A nanobody against a Methylobacterium DUF6894 protein

A loop leucine, its backbone open to hydrogen bonding, sits in the middle of the site on our target, a DUF6894 domain-containing protein from Methylobacterium. All structures and binding changes here are computed, and none has been confirmed by measurement.

Target sequence: MPTRLYRFHCTDGHDLVADLRGKRLPTVALVRMHAERVALKLMRGGGKLDWSAWQVDVYDATGRPVTSKPFTDLLR

Starting nanobody: EVQLVESGGGLVQPGGSLRLSCAASGGGFNFGSYGWFRQAPGKEREFVAAITPLLGSTAYADSVKGRFTISADNSKNTAYLQMNSLKPEDTAVYYCAKLNANRGFDWGQGTLVTVSS

This is the structural model for those sequences.
Amino acid sequence: MPTRLYRFHCTDGHDLVADLRGKRLPTVALVRMHAERVALKLMRGGGKLDWSAWQVDVYDATGRPVTSKPFTDLLR
Amino acid sequence: EVQLVESGGGLVQPGGSLRLSCAASGGGFNFGSYGWFRQAPGKEREFVAAITPLLGSTAYADSVKGRFTISADNSKNTAYLQMNSLKPEDTAVYYCAKLNANRGFDWGQGTLVTVSS
């Protein structure tokens, strides 16, 4: 299957953790799985903080939004 | 709001090296994306390099690939730009910047790099 480029940015509305390279993935299911991995990586690297305002915003190569996932969905 | 302080600029011969530092204060260094931009006299400010420390991702302008390396030290809240094989056309004021959620930038004051015999 053809891969497409996606960018996985994280934000709490003030700070922006920008995905400068992106990742090529063939399916939306893998995009959603990778978004979870990015959020978990951020929480591990950022330590013990209140993550309740954070989310992963995923964009395609043209800058169009694809999906968005609040970090709180991963903590359930 | 973050405060950014650049250092490490100076006069260097062609082919030489310099390391620029960008010290961030005001919290949240790990949660930011930081870049270096430069502005030569009479020219518009241009992108040089960027890093997202927590994700380990980097980007470079084509004109500096292979010569410049951006890195970060999270324990010091500092981003670095290692500049090697410097050329006269690298002469500029170098600015550190933090990319904000609204896609604007918070800027440092700048540090002058002069590459000349």
């Amino acid at each position: 299957m053809p891969t497409r480029l996606y960018r996985f940015h994280c934000t709490d509305g003030h700070d922006l953790v920008a995905d400068l390279r992106g990742k090529r993935l063939p399916t939306v299911a893998l995009v959603r799985m990778h978004a979870e991995r990015v959020a978990l990586k951020l929480m591990r690297g950022g330590g013990k903080l209140d993550w309740s305002a954070w989310q992963v915003d995923v964009y395609d190569a043209t800058g169009r939004p694809v999906t968005s996932k609040p970090f709180t969905d991963l903590l359930r | 709001e973050v405060q950014l302080v650049e250092s490490g600029g100076g006069l260097v011969q062609p082919g030489g090296s310099l390391r620029l530092s960008c010290a961030a204060s005001g919290g949240g260094f790990n949660f930011g994306s930081y870049g270096w931009f430069r502005q030569a006299p009479g020219k518009e400010r241009e992108f040089v390099a960027a890093i997202t420390p927590l994700l380990g991702s980097t980007a470079y302008a084509d004109s500096v690939k292979g010569r410049f390396t951006i890195s970060a030290d999270n324990s010091k809240n500092t981003a670095y730009l290692q500049m090697n094989s410097l050329k006269p056309e690298d002469t500029a004021v170098y600015y550190c910047a933090k990319l904000n959620a609204n896609r604007g930038f918070d800027w440092g004051q700048g540090t002058l790099v002069t590459v000349s015999s």

Numbering runs sequentially along each chain, with no antibody scheme. The binder starts out lying along the target loop from G13 to R21. Each variant is built from the reference, the best design so far, and its edits are carried forward only if it becomes the new reference.

S33T alters a CDR1 serine that hydrogen-bonds to the backbone of target L16 and A18. The predicted affinity exceeds that of the starting design, making this the reference. Threonine keeps those bonds and adds contact with target A18 and L20, probably through its extra methyl.

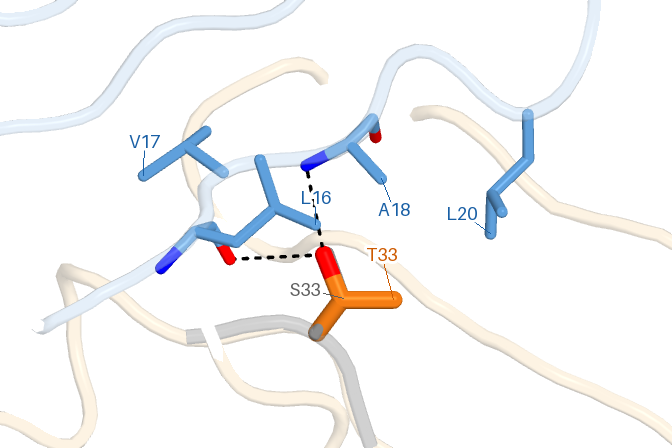
S33T beside target L16, V17, A18 and L20, with the old side chain gray, the new one orange and the target blue. Dashes in these pictures mark polar contacts in a single prediction; a bond that most other predictions lack is treated as absent in the text.

F31Y, S57I and F105Y come together. Binder F31 lies against target G46, L49, W51 and W54, S57 meets target L20, and F105 has no lasting contact. This variant is the weaker predicted binder. I57 spreads over target D19 to R21 while Y31 loses G46 and W51, but no single edit can be blamed.

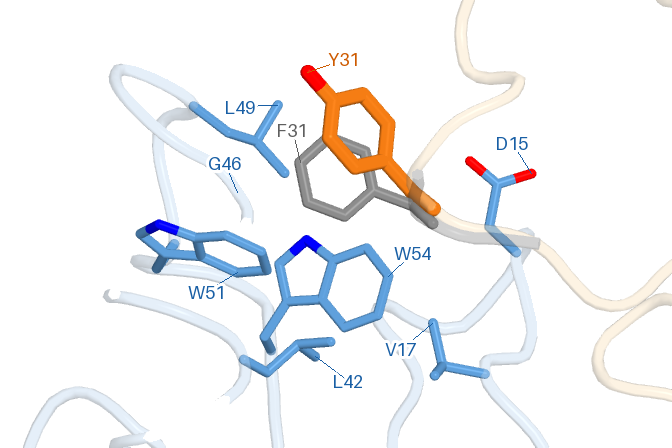
F31Y among target V17, L42, G46, L49, W51 and W54.

T33N replaces the threonine bonded to target L16 and A18, and it weakens predicted binding. Asparagine holds A18 but releases L16 and L20, suggesting that its amide fits the loop less well than a short hydroxyl side chain.

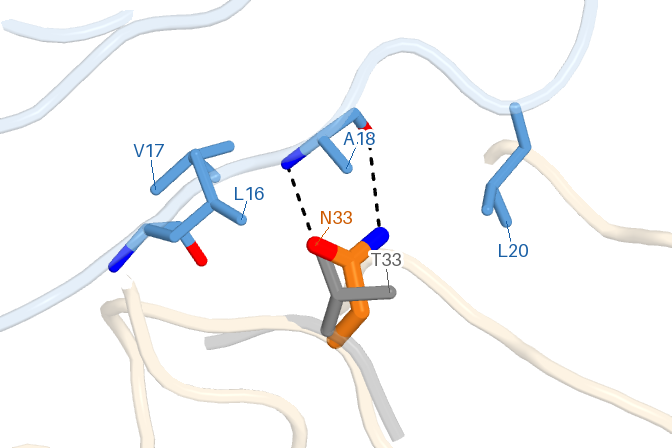
T33N near target L16, A18 and L20.

With T33Y at that same loop contact, the binder is expected to bind far more weakly than the reference. No reliable pose emerges; the ring is probably too large to fit against the target backbone.

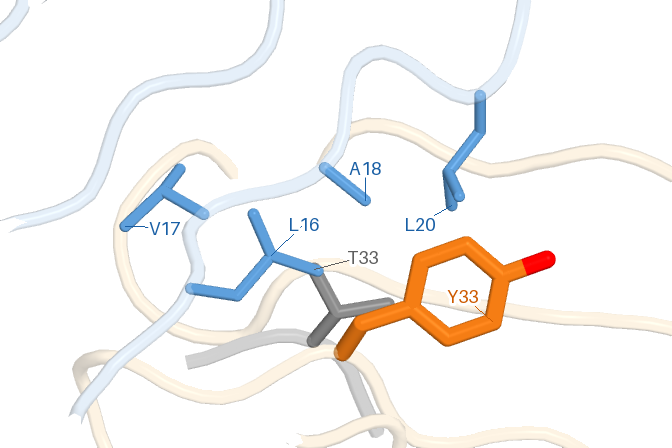
T33Y near target L16, A18 and L20.

G32V adds a side chain where the binder just grazes target L16 and V17. The predicted affinity trails the reference. Valine gains no contact, and binder T33 loses its main-chain bond to target L16, so branching here may distort CDR1.

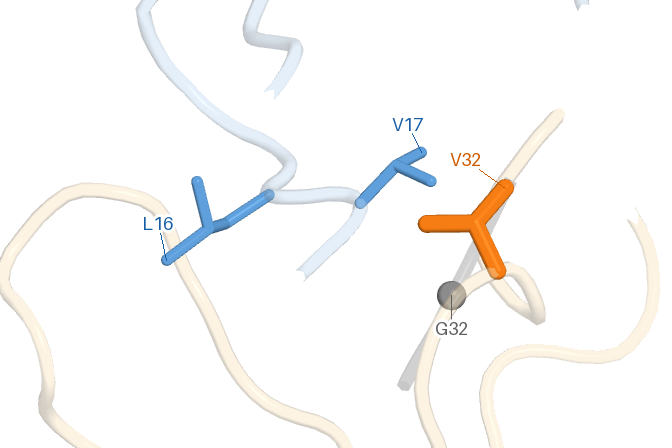
G32V beside target L16 and V17.

I51P changes a CDR2 residue in faint contact with target L20. This is much the weaker binder in the model. The pose shifts and binder F31 leaves target W51 and W54, perhaps because proline disrupts the strand leading into CDR2.

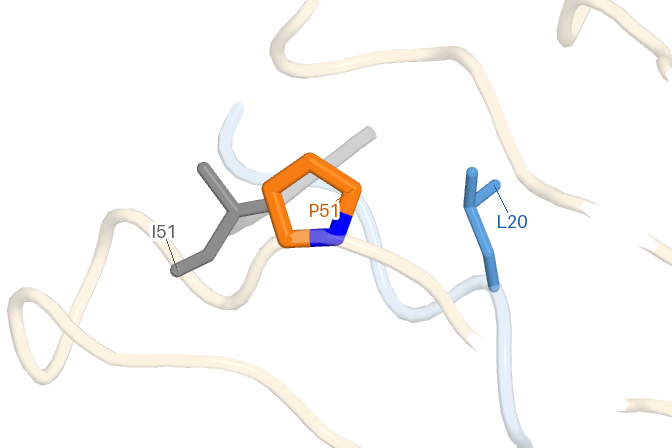
I51P near target L20.

R103I, at a CDR3 arginine resting against target L16, sharply weakens predicted binding. Isoleucine makes no lasting contact, and binder T33 loses a bond to that leucine. The arginine's long side chain may help seat the loop.

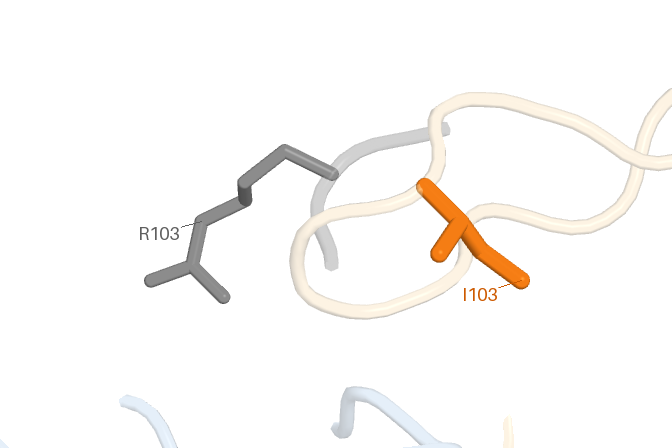
R103I, with the old binder laid onto the new pose.

A101M enlarges an alanine that touches target G13 and shares a backbone hydrogen bond with H14. The variant is predicted to bind more weakly. Methionine reaches target T11, D15 and L16 as well, but the bond to H14 goes, and the extra surface apparently cannot repay it.

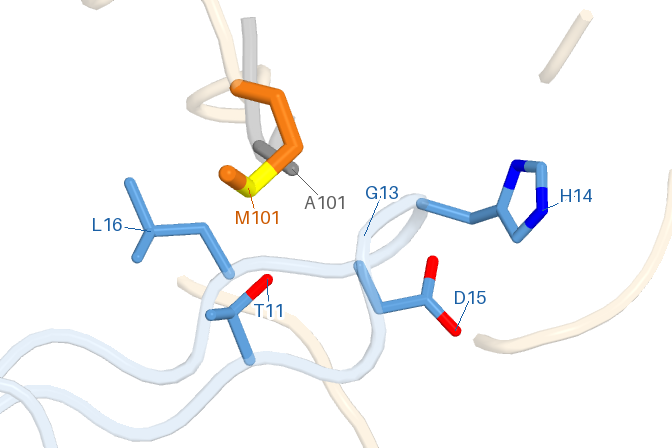
A101M among target T11, G13, H14, D15 and L16.

T52K replaces a threonine that contacts target V17 and bonds to the A18 backbone. The computed affinity falls far below the reference, with no dependable pose. A long, charged lysine presumably cannot serve as such a close-range partner.

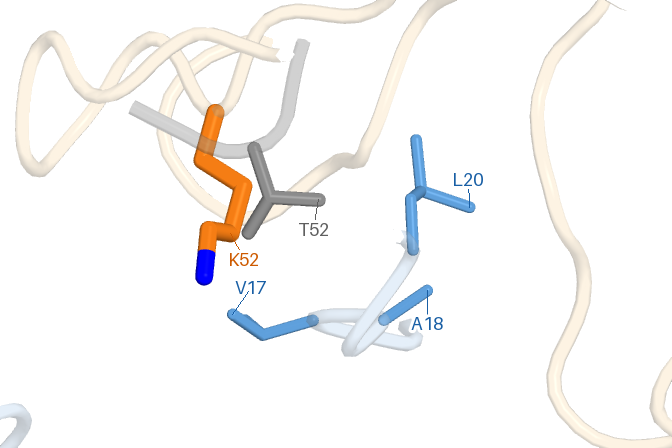
T52K near target V17, A18 and L20.

L99P alters a CDR3 leucine lying against target L16. The variant is predicted to be neither stronger nor weaker, so the reference stands. Proline keeps the contact, and binder F29 gains target D15, L49 and W54, possibly offsetting the bonds to L16 that binder T33 loses.

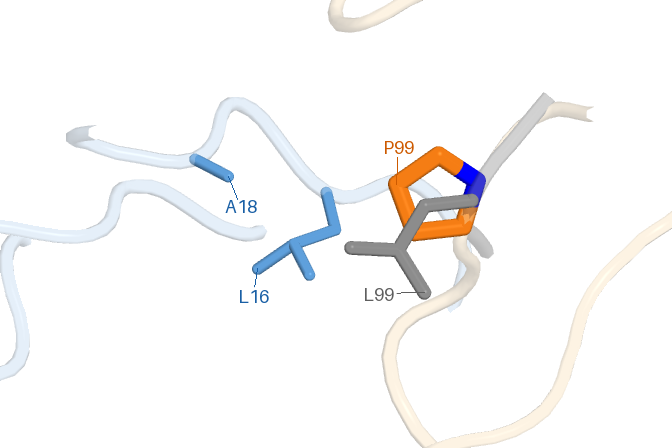
L99P beside target L16 and A18.

F31N, T33N and T58I change the binder's ring near target W51, its threonine bonded to the target loop, and a residue skimming target L20 and R21. Together they greatly weaken predicted binding, leaving no trustworthy pose. T33N was unfavorable alone, and losing the ring may compound that, though the shares cannot be separated.

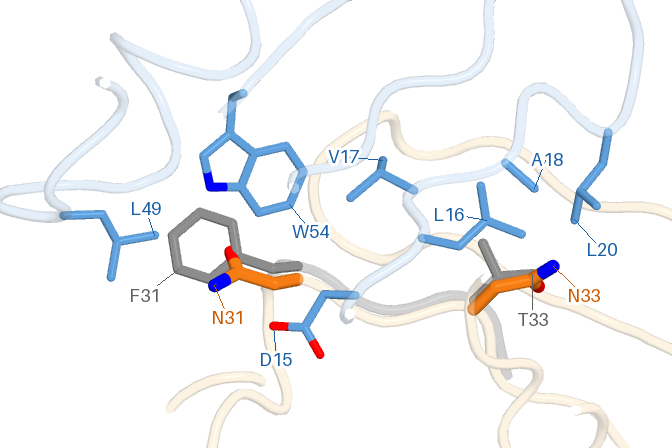
F31N and T33N with target D15 to A18, L20, L49 and W54.

T58W puts a large ring at that marginal contact with target L20 and R21. It is expected to bind about as strongly as the reference and is not kept. Tryptophan stays just as peripheral, which probably explains the tolerance.

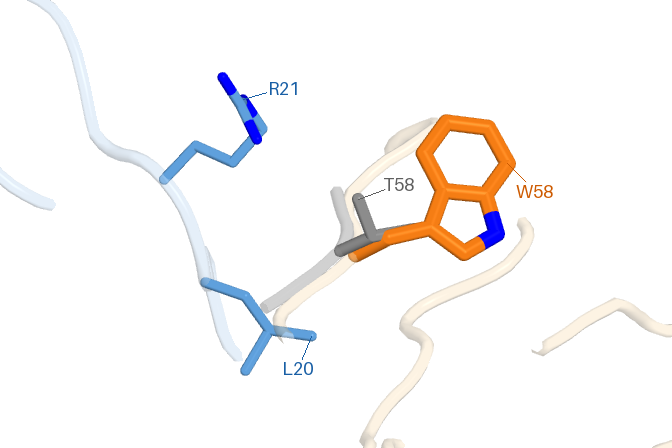
T58W near target L20 and R21.

L99I rearranges the side chain lying against target L16. Its predicted affinity exceeds the reference, and it becomes the new one. Isoleucine only brushes L16, while binder N100 picks up target H14. The contacts do not clearly explain the gain, though a change in CDR3 shape is plausible.

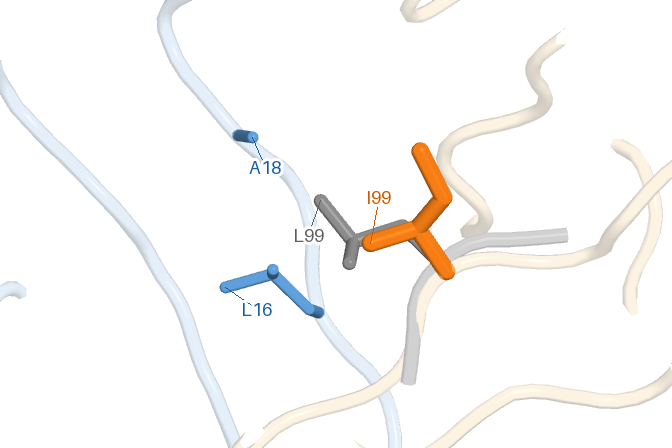
L99I beside target L16 and A18.

A101G strips the methyl from the residue bonded to target H14. This variant is the weaker predicted binder. The backbone bond is lost, as with methionine, even though binder R103 now reaches H14. Glycine may leave CDR3 too flexible.

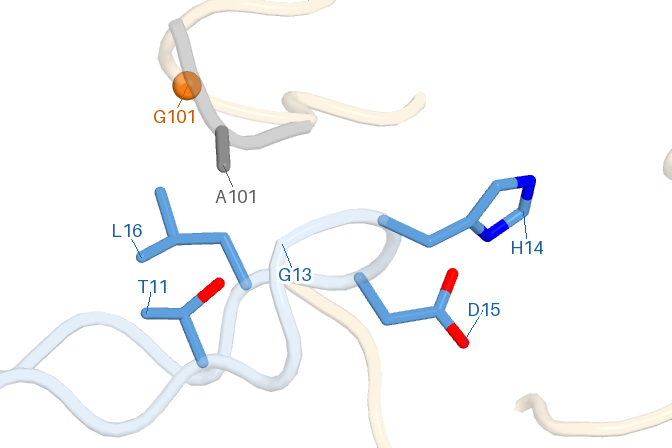
A101G among target T11, G13, H14, D15 and L16.

T33I, K98N and N102Y replace the threonine bonded to the target loop, the lysine salt-bridged to target D15, and an asparagine grazing target G13. They greatly weaken modelled binding. The binder docks differently, with I33 against target M33, H34 and R37, and Y102 at target R21. Losing both the hydroxyl and the charge likely unmoors it, but no edit is isolated.

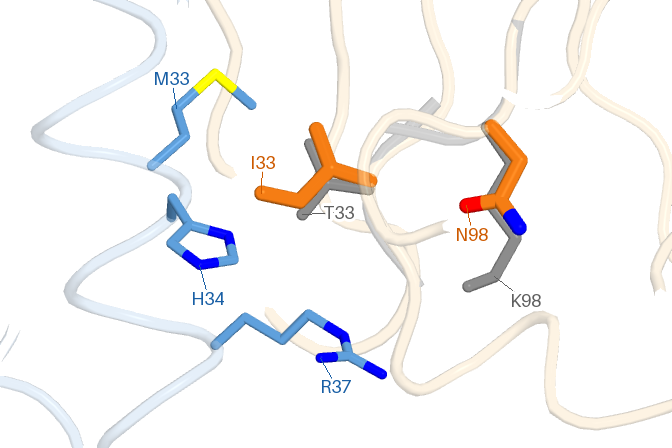
T33I and K98N with target M33, H34 and R37, the old binder laid onto the new pose.

G32W, A50W and I99A alter binder positions 32 and 99, both lightly touching target L16, and position 50, against target L20. The variant is predicted to bind far more weakly. Binder W32 reaches target D15 and W50 keeps L20, but binder T33 loses its bonds to L16. The combined bulk may pry the partners apart.

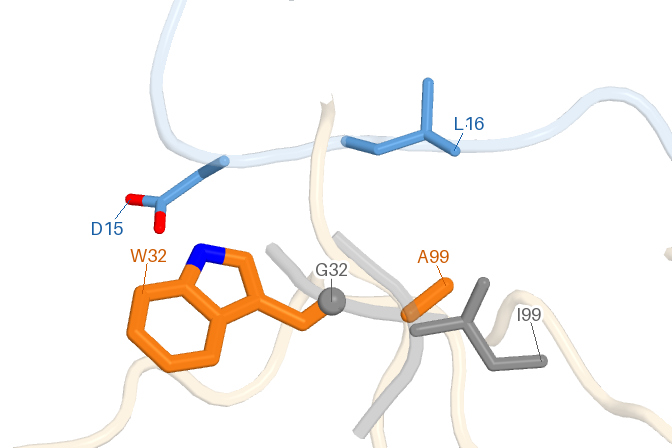
G32W and I99A near target D15 and L16.

T33K puts lysine in place of the threonine bonded to target L16 and A18. The predicted affinity trails the reference by a wide margin, and no credible pose is found. As with tyrosine, the side chain seems too long for the space.

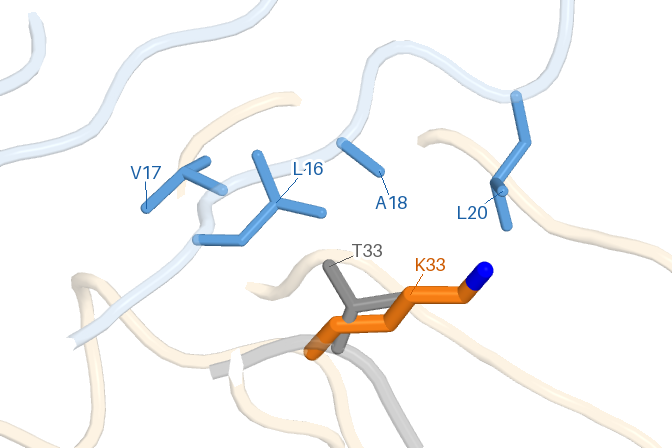
T33K near target L16, A18 and L20.

F31Y, G32S and S57Q come together. In the current reference F31 contacts target L42, G46, L49 and W51, G32 grazes target L16, and S57 bonds to the target backbone at L20 and R21. This variant is the stronger predicted binder and becomes the reference. Q57 keeps those bonds and adds one to target D19, Y31 lies against target L49 and W54, and S32 remains marginal. Glutamine's polar reach may help, but the credit belongs to the set, particularly as F31Y also appeared in a losing combination.

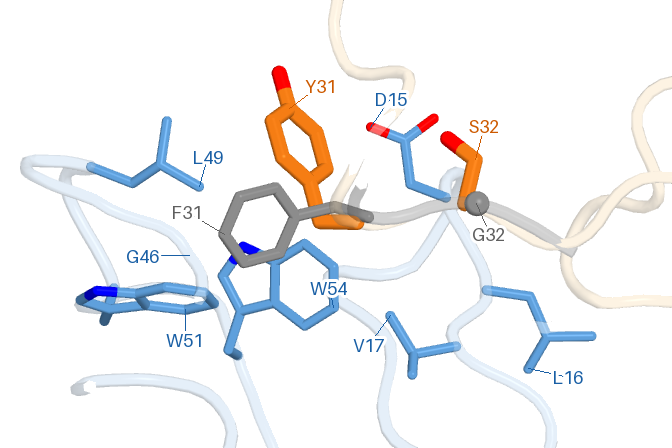
F31Y and G32S with target D15, L16, V17, G46, L49, W51 and W54.

L54V shortens a CDR2 leucine touching target L42, G45 and G46. It strengthens predicted binding and is kept. Valine sits against target V17 and L42, while binder Y31 gains both and hydrogen-bonds to the target G45 backbone, although binder Q57 loses its bond to target D19. The smaller side chain probably makes room for the tyrosine.

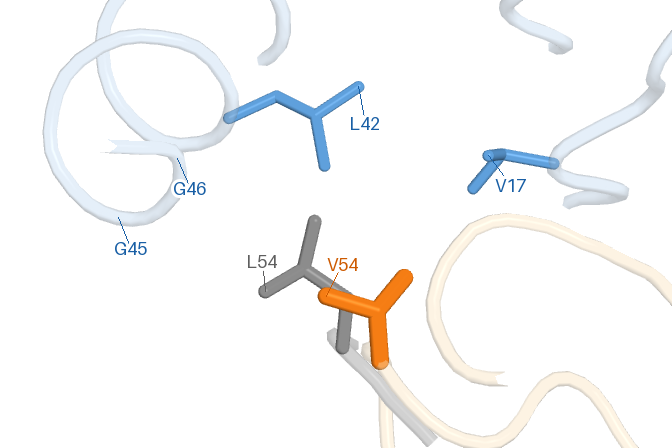
L54V among target V17, L42, G45 and G46.

That variant is the best overall, carrying F31Y, G32S, S33T, L54V, S57Q and L99I. It is predicted to bind far better than the start, with a confidently modelled interface.

Final nanobody: EVQLVESGGGLVQPGGSLRLSCAASGGGFNYSTYGWFRQAPGKEREFVAAITPVLGQTAYADSVKGRFTISADNSKNTAYLQMNSLKPEDTAVYYCAKINANRGFDWGQGTLVTVSS

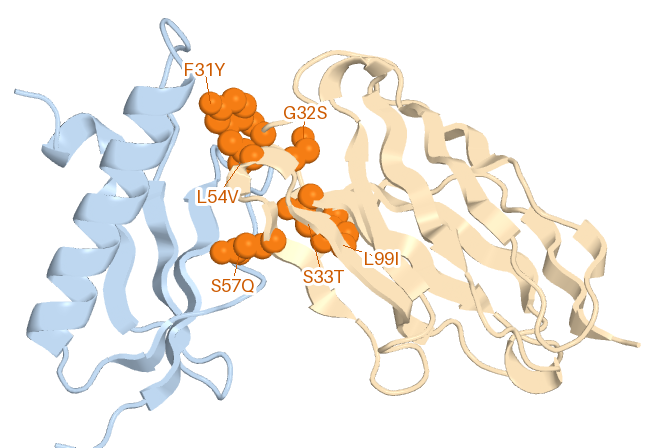
The final complex, target pale blue and binder pale orange, with side chains that differ from the start as orange spheres.

The predictions favor a binder that satisfies the backbone of the target loop. That means threonine at binder 33 for target L16 and A18, threonine at 52 for target A18, and alanine at 101 for the main-chain bond to target H14. The best design also keeps K98 opposite target D15 and a polar Q57 at target L20 and R21, though neither was tested alone.

At the hydrophobic patch around target V17, L42 and W51, the models favor an aromatic at binder 31 beside a compact valine at 54, with tyrosine able to bond to the backbone of target G45 and G46. In CDR3 they prefer isoleucine at 99 and arginine at 103. They disfavor long or bulky side chains at 33, lysine at 52, valine at 32, proline at 51, and either methionine or glycine at 101. Extra contact surface seems a poor trade here when it costs a backbone hydrogen bond.